# Fitting a minibinder to peptide deformylase

The target is peptide deformylase from Berkelbacteria bacterium, an enzyme that removes the formyl group from newly made proteins. The binding site spans a helix face, an exposed loop and several strands, mixing hydrophobic patches with charged side chains.

Target sequence: MLIDILTYPNPILTTPAKKVPRVDSKIQALVQDMIETMRANKGVGLAAPQVGRALRLIVIEYQPDQDDPKAVAIPLQVLINPKILSKDNGVENAIEGCLSLPNIEVSVPRFKKIKVRATNFDSKIIQFRARDFHARILQHELDHLDGKLIIDYQ

The starting binder has 74 residues, forming three helices and a long tail.

Starting sequence: QPSRAAAARLYELMEEFYRAKYGPPATPQEAWEADPLLYIRAKNEAYEAYNEEVDDDEDDPFAGYRVLTEDEEQ

A model of the two together, with the target as the first chain:
Amino acid sequence: MLIDILTYPNPILTTPAKKVPRVDSKIQALVQDMIETMRANKGVGLAAPQVGRALRLIVIEYQPDQDDPKAVAIPLQVLINPKILSKDNGVENAIEGCLSLPNIEVSVPRFKKIKVRATNFDSKIIQFRARDFHARILQHELDHLDGKLIIDYQ
Amino acid sequence: QPSRAAAARLYELMEEFYRAKYGPPATPQEAWEADPLLYIRAKNEAYEAYNEEVDDDEDDPFAGYRVLTEDEEQ
């Protein structure tokens, strides 16, 4: 089911989200709706606050244009209660947009490499490394969970 | 190109896990429409399986994914 994406200055977007206590059937239904909503809006990431749920839950998926020989797909990830464990010193600036900030683009510095811990959709605690665009998307979505938007980097 | 091969292998593994449960869907869109929750779980299984078959190489963007043990969660 598609959910309306909330736009700034809705206060949920600037309020820190709460931990998800467990991956129950309500969370599973929200995850499905978030993925469908993200895909319908051609997004590569979505955080639960953007759909009116103050929960530490993100979904990520990137399917690059087949014509881009350098692009690396990011298979679907569902991350619950994610946190960054470590960051490389390397930082890169790139233009970011946000579904909650229509027609706004901001140059945002992100760490090029990070390590993340989260709960997955199967309720397992996972740990993994991310780099480049994958790391950028993750840092963008985690900012949403802390009530931080790309306009905060202006 | 190693990063693109890693992503392709993850999709292959997901298709193997999904097919084992439901038989062959014709396309990824049909797999999602048939059972979205299983599609999500198949991706998790693919990440685990990929990391059983490859070495933990910092240059592989999908290596190093692991499920923590009970001791590590503390």
């Amino acid at each position: 089911m598609l959910i309306d994406i909330l736009t700034y200055p809705n206060p949920i977007l600037t309020t820190p989200a709460k931990k998800v206590p467990r991956v129950d059937s309500k969370i599973q239904a929200l995850v499905q709706d978030m993925i469908e909503t993200m895909r319908a809006n051609k997004g590569v990431g979505l955080a639960a606050p953007q759909v009116g749920r103050a929960l530490r839950l993100i979904v990520i998926e990137y399917q690059p244009d087949q014509d881009d020989p350098k692009a690396v797909a990011i298979p679907l990830q569902v991350l619950i209660n994610p946190k960054i464990l470590s960051k490389d010193n390397g930082v890169e600036n790139a233009i970011e947009g946000c579904l909650s900030l229509p027609n706004i683009e901001v140059s945002v510095p992100r760490f090029k490499k990070i390590k993340v811990r989260a709960t997955n959709f199967d309720s397992k605690i996972i740990q993994f490394r991310a780099r480049d665009f994958h790391a950028r998307i993750l840092q963008h979505e985690l900012d949403h969970l802390d009530g931080k938007l790309i306009i905060d980097y202006q | 190109q190693p990063s693109r091969a890693a992503a392709a292998r993850l999709y292959e593994l997901m298709e193997e896990f999904y097919r084992a449960k439901y038989g062959p869907p014709a396309t990824p869109q049909e797999a999602w429409e048939a059972d979205p929750l299983l599609y999500i779980r198949a991706k998790n299984e693919a990440y685990e399986a990929y990391n059983e078959e490859v070495d933990d190489d910092e240059d592989d963007p999908f290596a190093g994914y692991r499920v923590l043990t009970e001791d590590e969660e503390q």

All structures here are computed, not measured, and so is every verdict on whether a mutation tightens binding, weakens it or leaves it alone. Each round mutates the parent sequence, meaning the best design so far. Residues belong to the binder unless marked as the target's.

## The helices and the tail's strand contacts

Round 1 pairs L10F in the first helix with L68Y in the tail, and the variant is predicted to bind much more weakly. F10 still rests on target P75. Y68 keeps the backbone hydrogen bond to target I125 and adds a hydrogen bond to target Q127, but gives up leucine's packing on target R117. Elsewhere, P61 leaves target R131 and F62 leaves target V72, suggesting that one or both rings disturb the tail's fit.

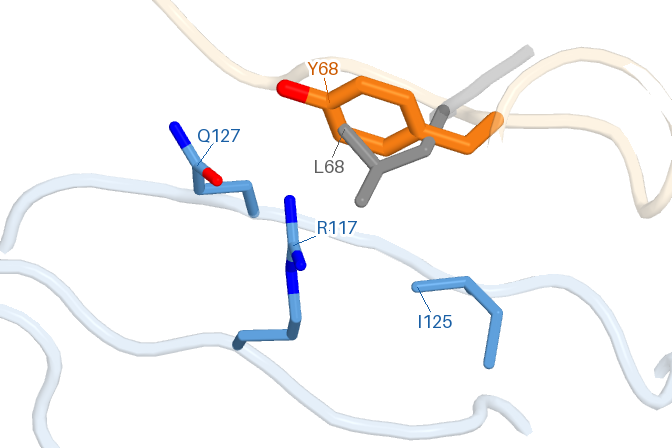
L68Y beside target R117, I125 and Q127, with the old side chain in gray, the new one in orange and target residues in blue. These views use one predicted model apiece and draw its polar contacts as dashes; a bond that most other predictions lack is treated as absent in the text.

Round 2 tries A7V/I40V, in the first and third helices, and predicted binding is far weaker. A7 sits against target A73, which valine only grazes. Shortening I40 preserves contact with target V78 and F121 but loses target I35, possibly leaving this hydrophobic patch underfilled. Y47 also loses its hydrogen bond to target P75, and new backbone hydrogen bonds from the tail to target R129 apparently do not compensate.

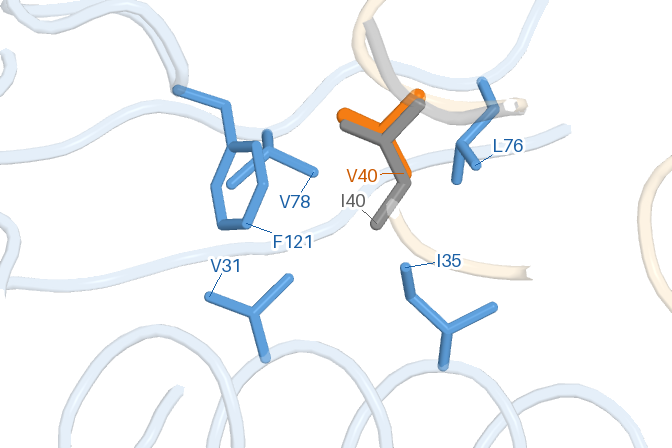
I40V among target V31, I35, L76, V78 and F121.

With R41E in the third helix and E58Y in the tail, round 3 is predicted to bind much more weakly. In the parent sequence, R41 lies against target F121 and forms a salt bridge with target D122, while the E58 backbone hydrogen bonds to target R131. The variant cannot be placed reliably, so its contacts are unknown. Putting an acid opposite target D122 is a plausible problem.

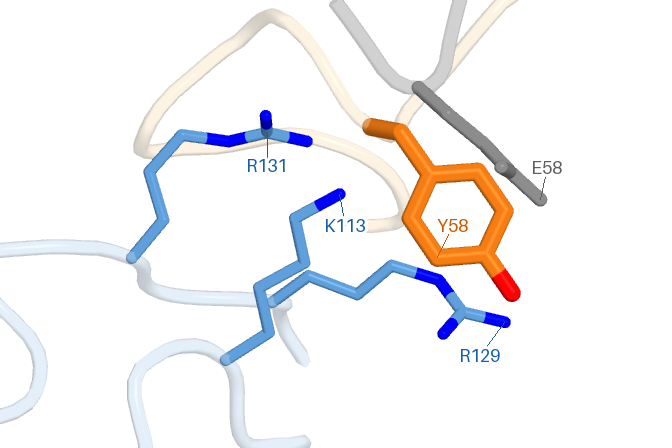
E58Y near target K113, R129 and R131.

Round 4 makes two tail mutations, R66W/L68R, and computed binding falls sharply. Both backbone hydrogen bonds, to target Q127 and I125, survive, and W66 adds packing on target Q127. However, R68 loses all of leucine's packing, and E73 comes away from target I125. A positive side chain probably sits poorly beside target R117, and backbone pairing alone seems insufficient.

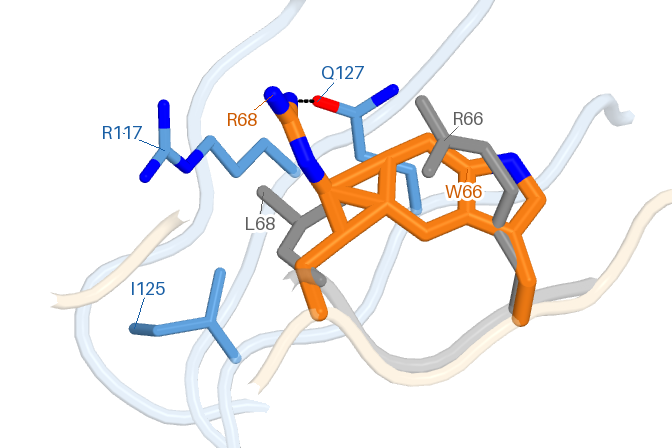
R66W/L68R alongside target R117, I125 and Q127.

Round 5 combines R4M in the first helix with L68D in the tail, and is expected to bind far more weakly. R4 normally hydrogen bonds to the backbone of target D68, P69 and A71, which a methionine side chain cannot do. Aspartate, meanwhile, offers little of leucine's hydrophobic surface. Either loss could matter, but the model gives no dependable arrangement to inspect.

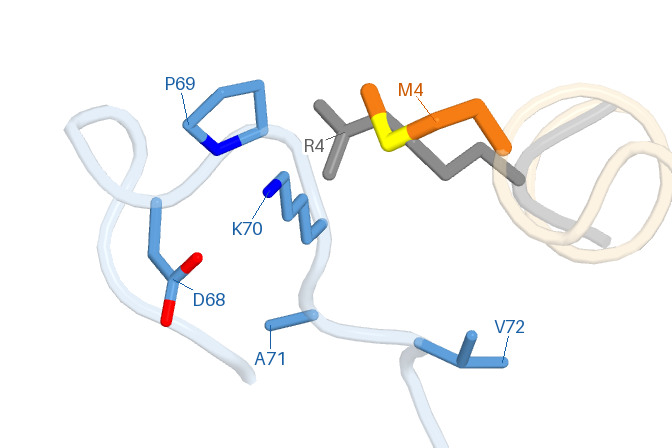
R4M beside the target loop from D68 to V72.

Round 6 introduces Q1D at the amino terminus and L10I in the first helix, and the design is predicted to bind more tightly. Q1 has no lasting partner, whereas D1 brushes target P69 and V72. I10 packs against target P75 just as leucine does. These small differences do not explain the gain, and neither mutation can be credited alone. Q1D/L10I joins the parent sequence.

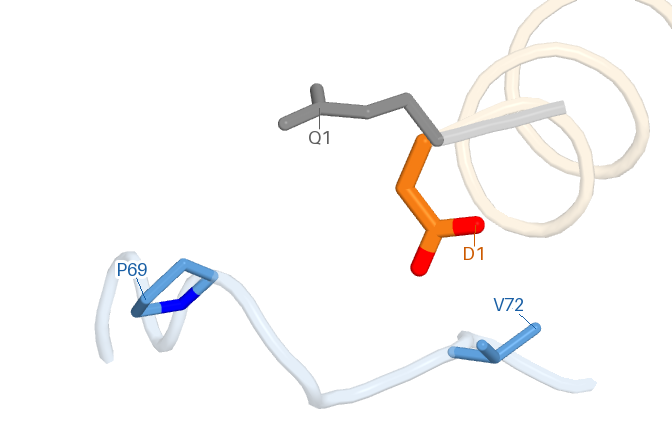
Q1D near target P69 and V72.

## Around the target's exposed loop and nearby arginines

In round 7, the tail receives P61L/G64D and predicted binding weakens. L61 retains proline's contact with target R131 and reaches target H134. D64 forms a salt bridge with target R129, which glycine hardly contacts. Against these additions, F62 loses target V72. Proline restricts a backbone and glycine permits unusual turns, so replacing them may change the tail's preferred shape at a cost greater than the new contacts repay.

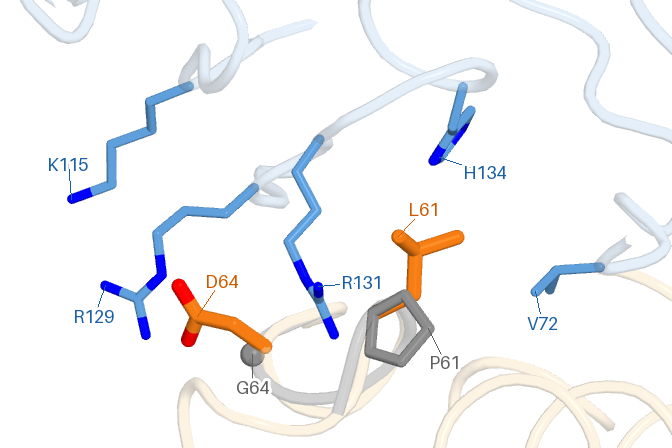
P61L/G64D with target V72, K115, R129, R131 and H134.

Round 8 changes the first helix with S3E/Y11L, giving a design predicted to bind more weakly. Position 3 stays on target V72, and position 11 on target P75. E3 gains a salt bridge to target R131 but also approaches target D132, so repulsion may offset the attraction. Losing the broad ring of Y11 could contribute too.

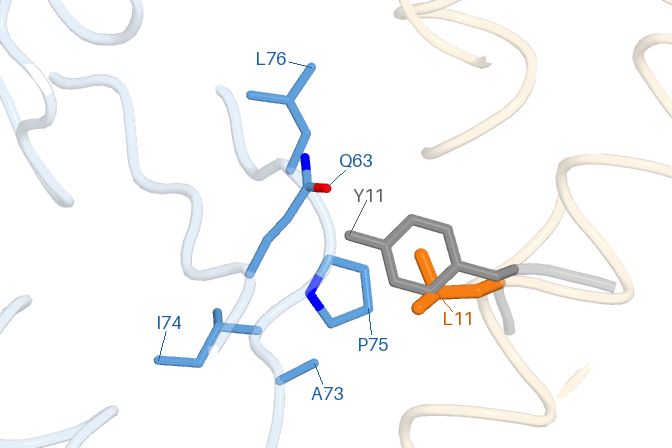
Y11L beside target Q63, A73, I74, P75 and L76.

Round 9 tests Y39R in the third helix with F62Q in the tail, and modelled binding is much weaker. In the parent sequence, Y39 covers target L76, and F62 covers target V72 and P75. No trustworthy complex emerges for the variant. A likely reading is that these hydrophobic loop residues are better served by aromatic rings than by flexible polar side chains.

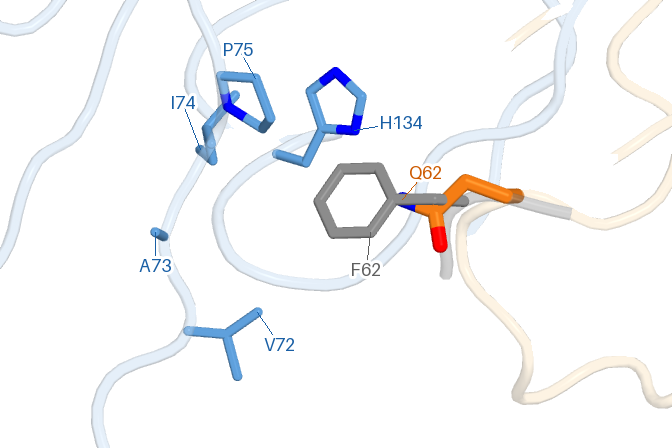
F62Q near target V72, I74, P75 and H134.

## The target's helix face and its hydrophobic neighbors

Round 10 brings P36L to the third helix and G64A to the tail, and is predicted to bind far more weakly. Position 36 trades target Q32 for target I35 and F121, while A64 settles against target R129. The effects spread: A7, I10 and W32 lose their contacts with target A73, P75 and Q32, respectively. Although the third helix gains contacts, the binder seems to shift at the expense of its other helices.

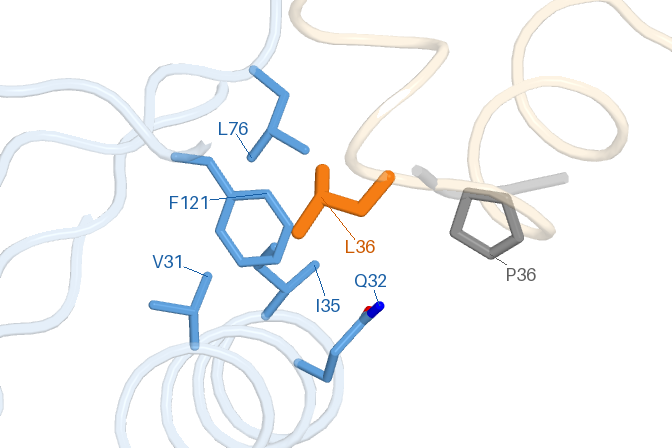
P36L near target Q32, I35 and F121, with the old binder overlaid on the new pose.

Round 11 swaps aromatics in the first and second helices, Y11F/W32Y, and predicted binding drops steeply. F11 keeps target P75 and adds target Q63. W32 spreads across target Q32, I35, E36 and R39, whereas tyrosine packs only against target I35 and E36, with a hydrogen bond to the backbone of target Q32. The smaller ring may cover this helix less effectively.

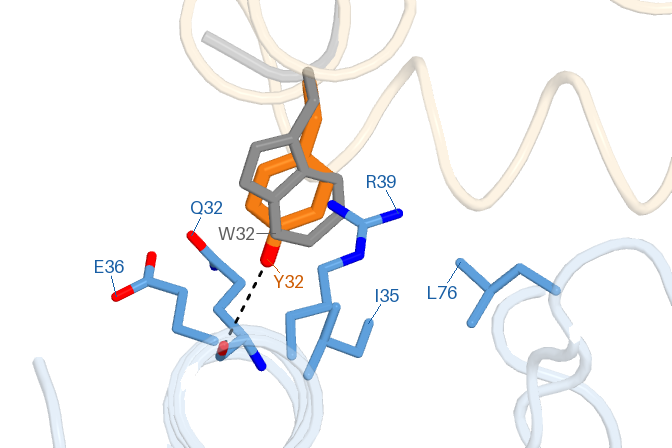
W32Y against target Q32, I35, E36 and R39.

Round 12 pairs W32Y with E73P near the tail's end, and this variant is predicted to bind much more weakly. Here Y32 reaches target I35, E36 and R39, but again lacks packing on target Q32. P73 exchanges glutamate's contact with target I125 for a backbone hydrogen bond to target R117. The shared mutation casts suspicion on W32Y, although the lost tail packing could also matter.

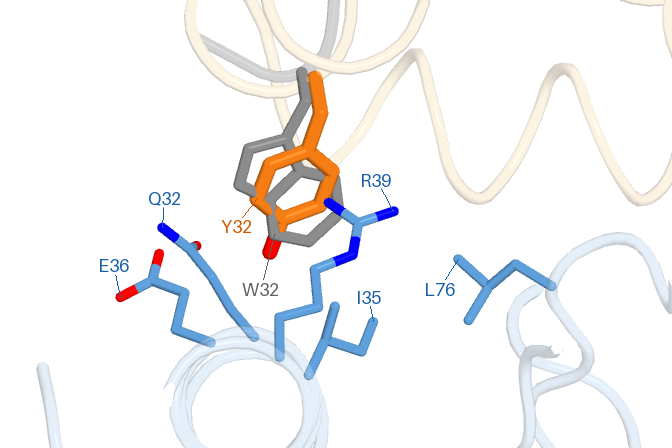
W32Y with target Q32, I35, E36, R39 and L76.

Round 13 places two leucines in the third helix, I40L/Y47L, and computed binding is far weaker. L40 keeps target I35, V78 and F121 and adds target L76. L47 makes no consistent contact, whereas tyrosine lies against target P75 and Q77 and hydrogen bonds to the backbone of the former. Leucine lacks both the reach and the hydroxyl, making Y47L the likelier cause, though it is not tested alone.

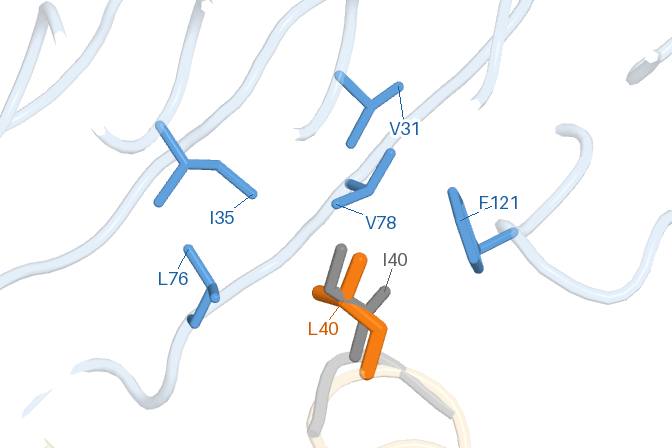
I40L among target I35, L76, V78 and F121.

Round 14 applies A7W in the first helix and G64F in the tail, and is expected to bind much more weakly. W7 extends beyond target A73 to target I74 and P75. F64 lies against target K115, F128 and R129, while F62 loses target V72. The mostly added contacts do not explain so large a drop, but bulky rings may strain positions suited to small residues.

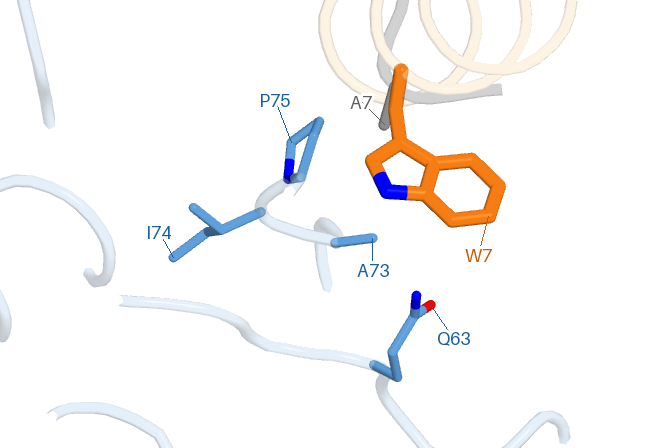
A7W beside target Q63, A73, I74 and P75.

Round 15 revisits the first and third helices with A7M/I40N, and predicted binding is much weaker. The variant's position on the target is too uncertain to read contacts from. Asparagine would bring a polar amide to the hydrophobic patch of target I35, V78 and F121, and methionine might crowd the spot where A7 meets target A73.

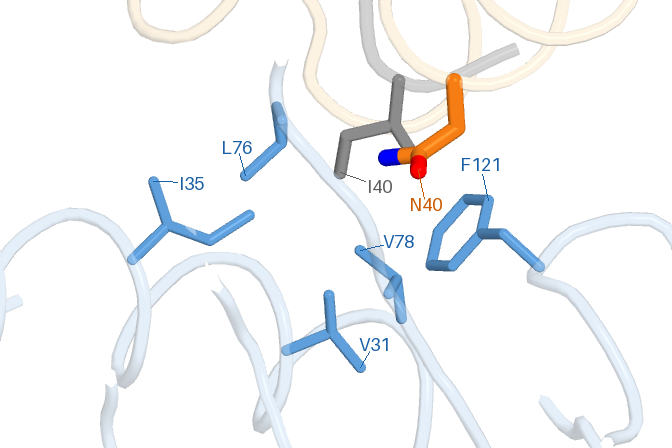
I40N near target I35, V78 and F121, with the variant overlaid on the earlier design's pose.

## Target P75 and the flanking helices

Round 16 combines K43M in the third helix with P61L in the tail, and the result is predicted to bind more tightly. M43 touches target P75 and L76 as lysine does, plausibly suiting these hydrophobic residues better without the charge. Position 61 moves from target R131 to target H134, and R4 loses its hydrogen bond to target D68. P61L also appears in round 7's weaker prediction, so its own effect remains unclear. Both mutations enter the parent sequence.

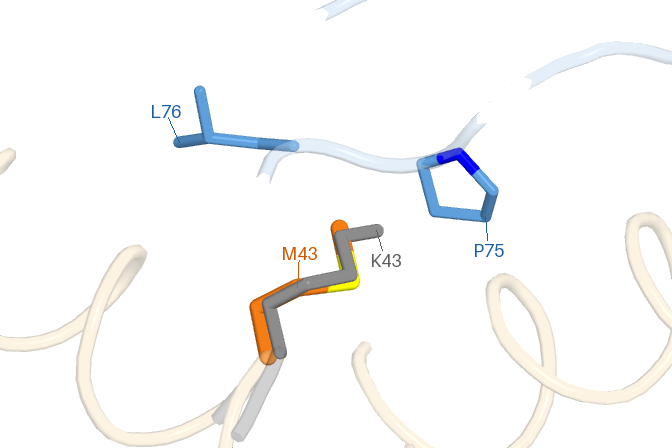
K43M against target P75 and L76.

Round 17 makes Y47V in the third helix and F62R in the tail, and modelled binding weakens greatly. Neither new side chain holds a stable contact. Gone are Y47's interactions with target P75 and Q77, and F62's packing across target V72, I74 and P75. The salt bridge from D56 to target R129 also disappears. Removing both rings probably uncovers the target loop and loosens the nearby tail.

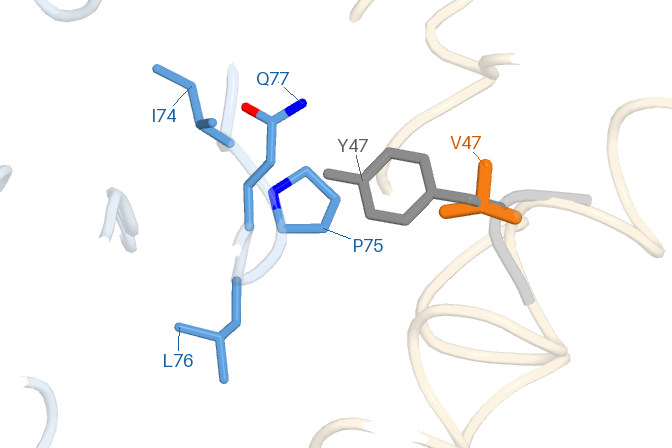
Y47V beside target I74, P75, L76 and Q77.

Round 18 tries W32Y in the second helix with L61V in the tail, and is predicted to bind more weakly. Tyrosine keeps packing on target I35, E36 and R39, but loses target Q32 and the hydrogen bond that W32 now makes to target E36. V61 touches target R131 instead of target H134. The drop is milder than in the other W32Y rounds, yet consistent with a preference for tryptophan.

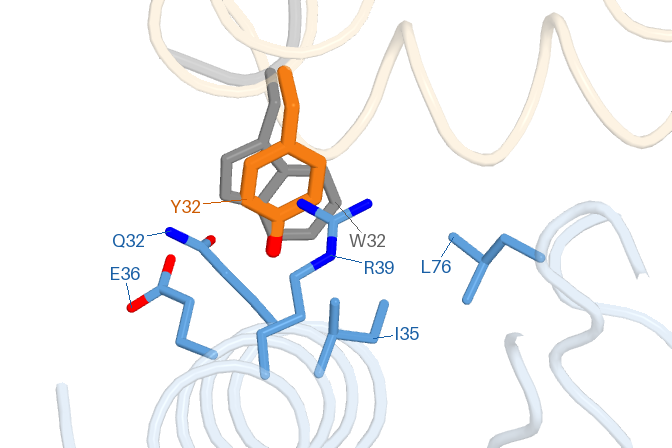
W32Y alongside target Q32, I35, E36 and R39.

## What this target wants from a binder

The best design is the one from round 16. It carries Q1D/L10I/K43M/P61L and is predicted to bind much more tightly than the starting design.

Final sequence: DPSRAAAARIYELMEEFYRAKYGPPATPQEAWEADPLLYIRAMNEAYEAYNEEVDDDEDDLFAGYRVLTEDEEQ

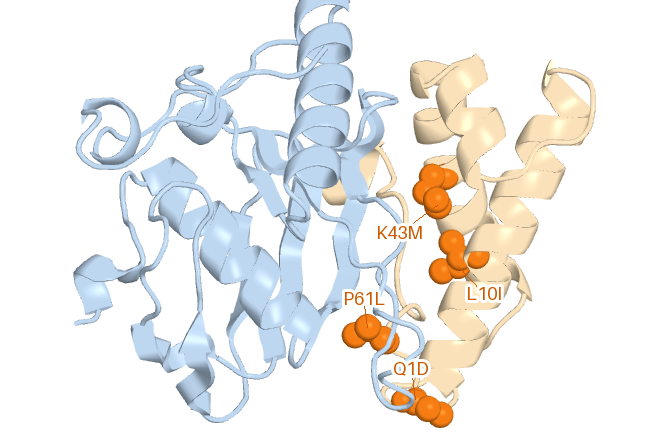
The whole final complex, with the target in pale blue, the binder in pale orange and side chains that differ from the start as orange spheres.

Because mutations come in pairs, preferences at single positions are inferences. The predictions favor hydrophobic cover around target P75 and L76, supplied by I10, Y11, Y39, M43, Y47 and F62, with Y47 also providing a hydrogen bond. They favor a broad tryptophan at position 32 against the target helix, and isoleucine at position 40 between target I35 and F121.

In the tail, the favored design puts L61 against target H134 and keeps leucine at position 68, where side-chain packing accompanies backbone pairing with the target strand. It also retains two well-placed arginines: R4 for the target loop's backbone and R41 for target D122.

The predictions argue against enlarging A7 or G64, shrinking the aromatics at positions 32, 47 and 62, and putting polar or charged side chains on the hydrophobic patches. Acids near target D122 or D132 also look unfavorable. An added salt bridge or hydrogen bond often accompanies weaker predicted binding here, so weigh each new contact against the packing lost across the whole interface.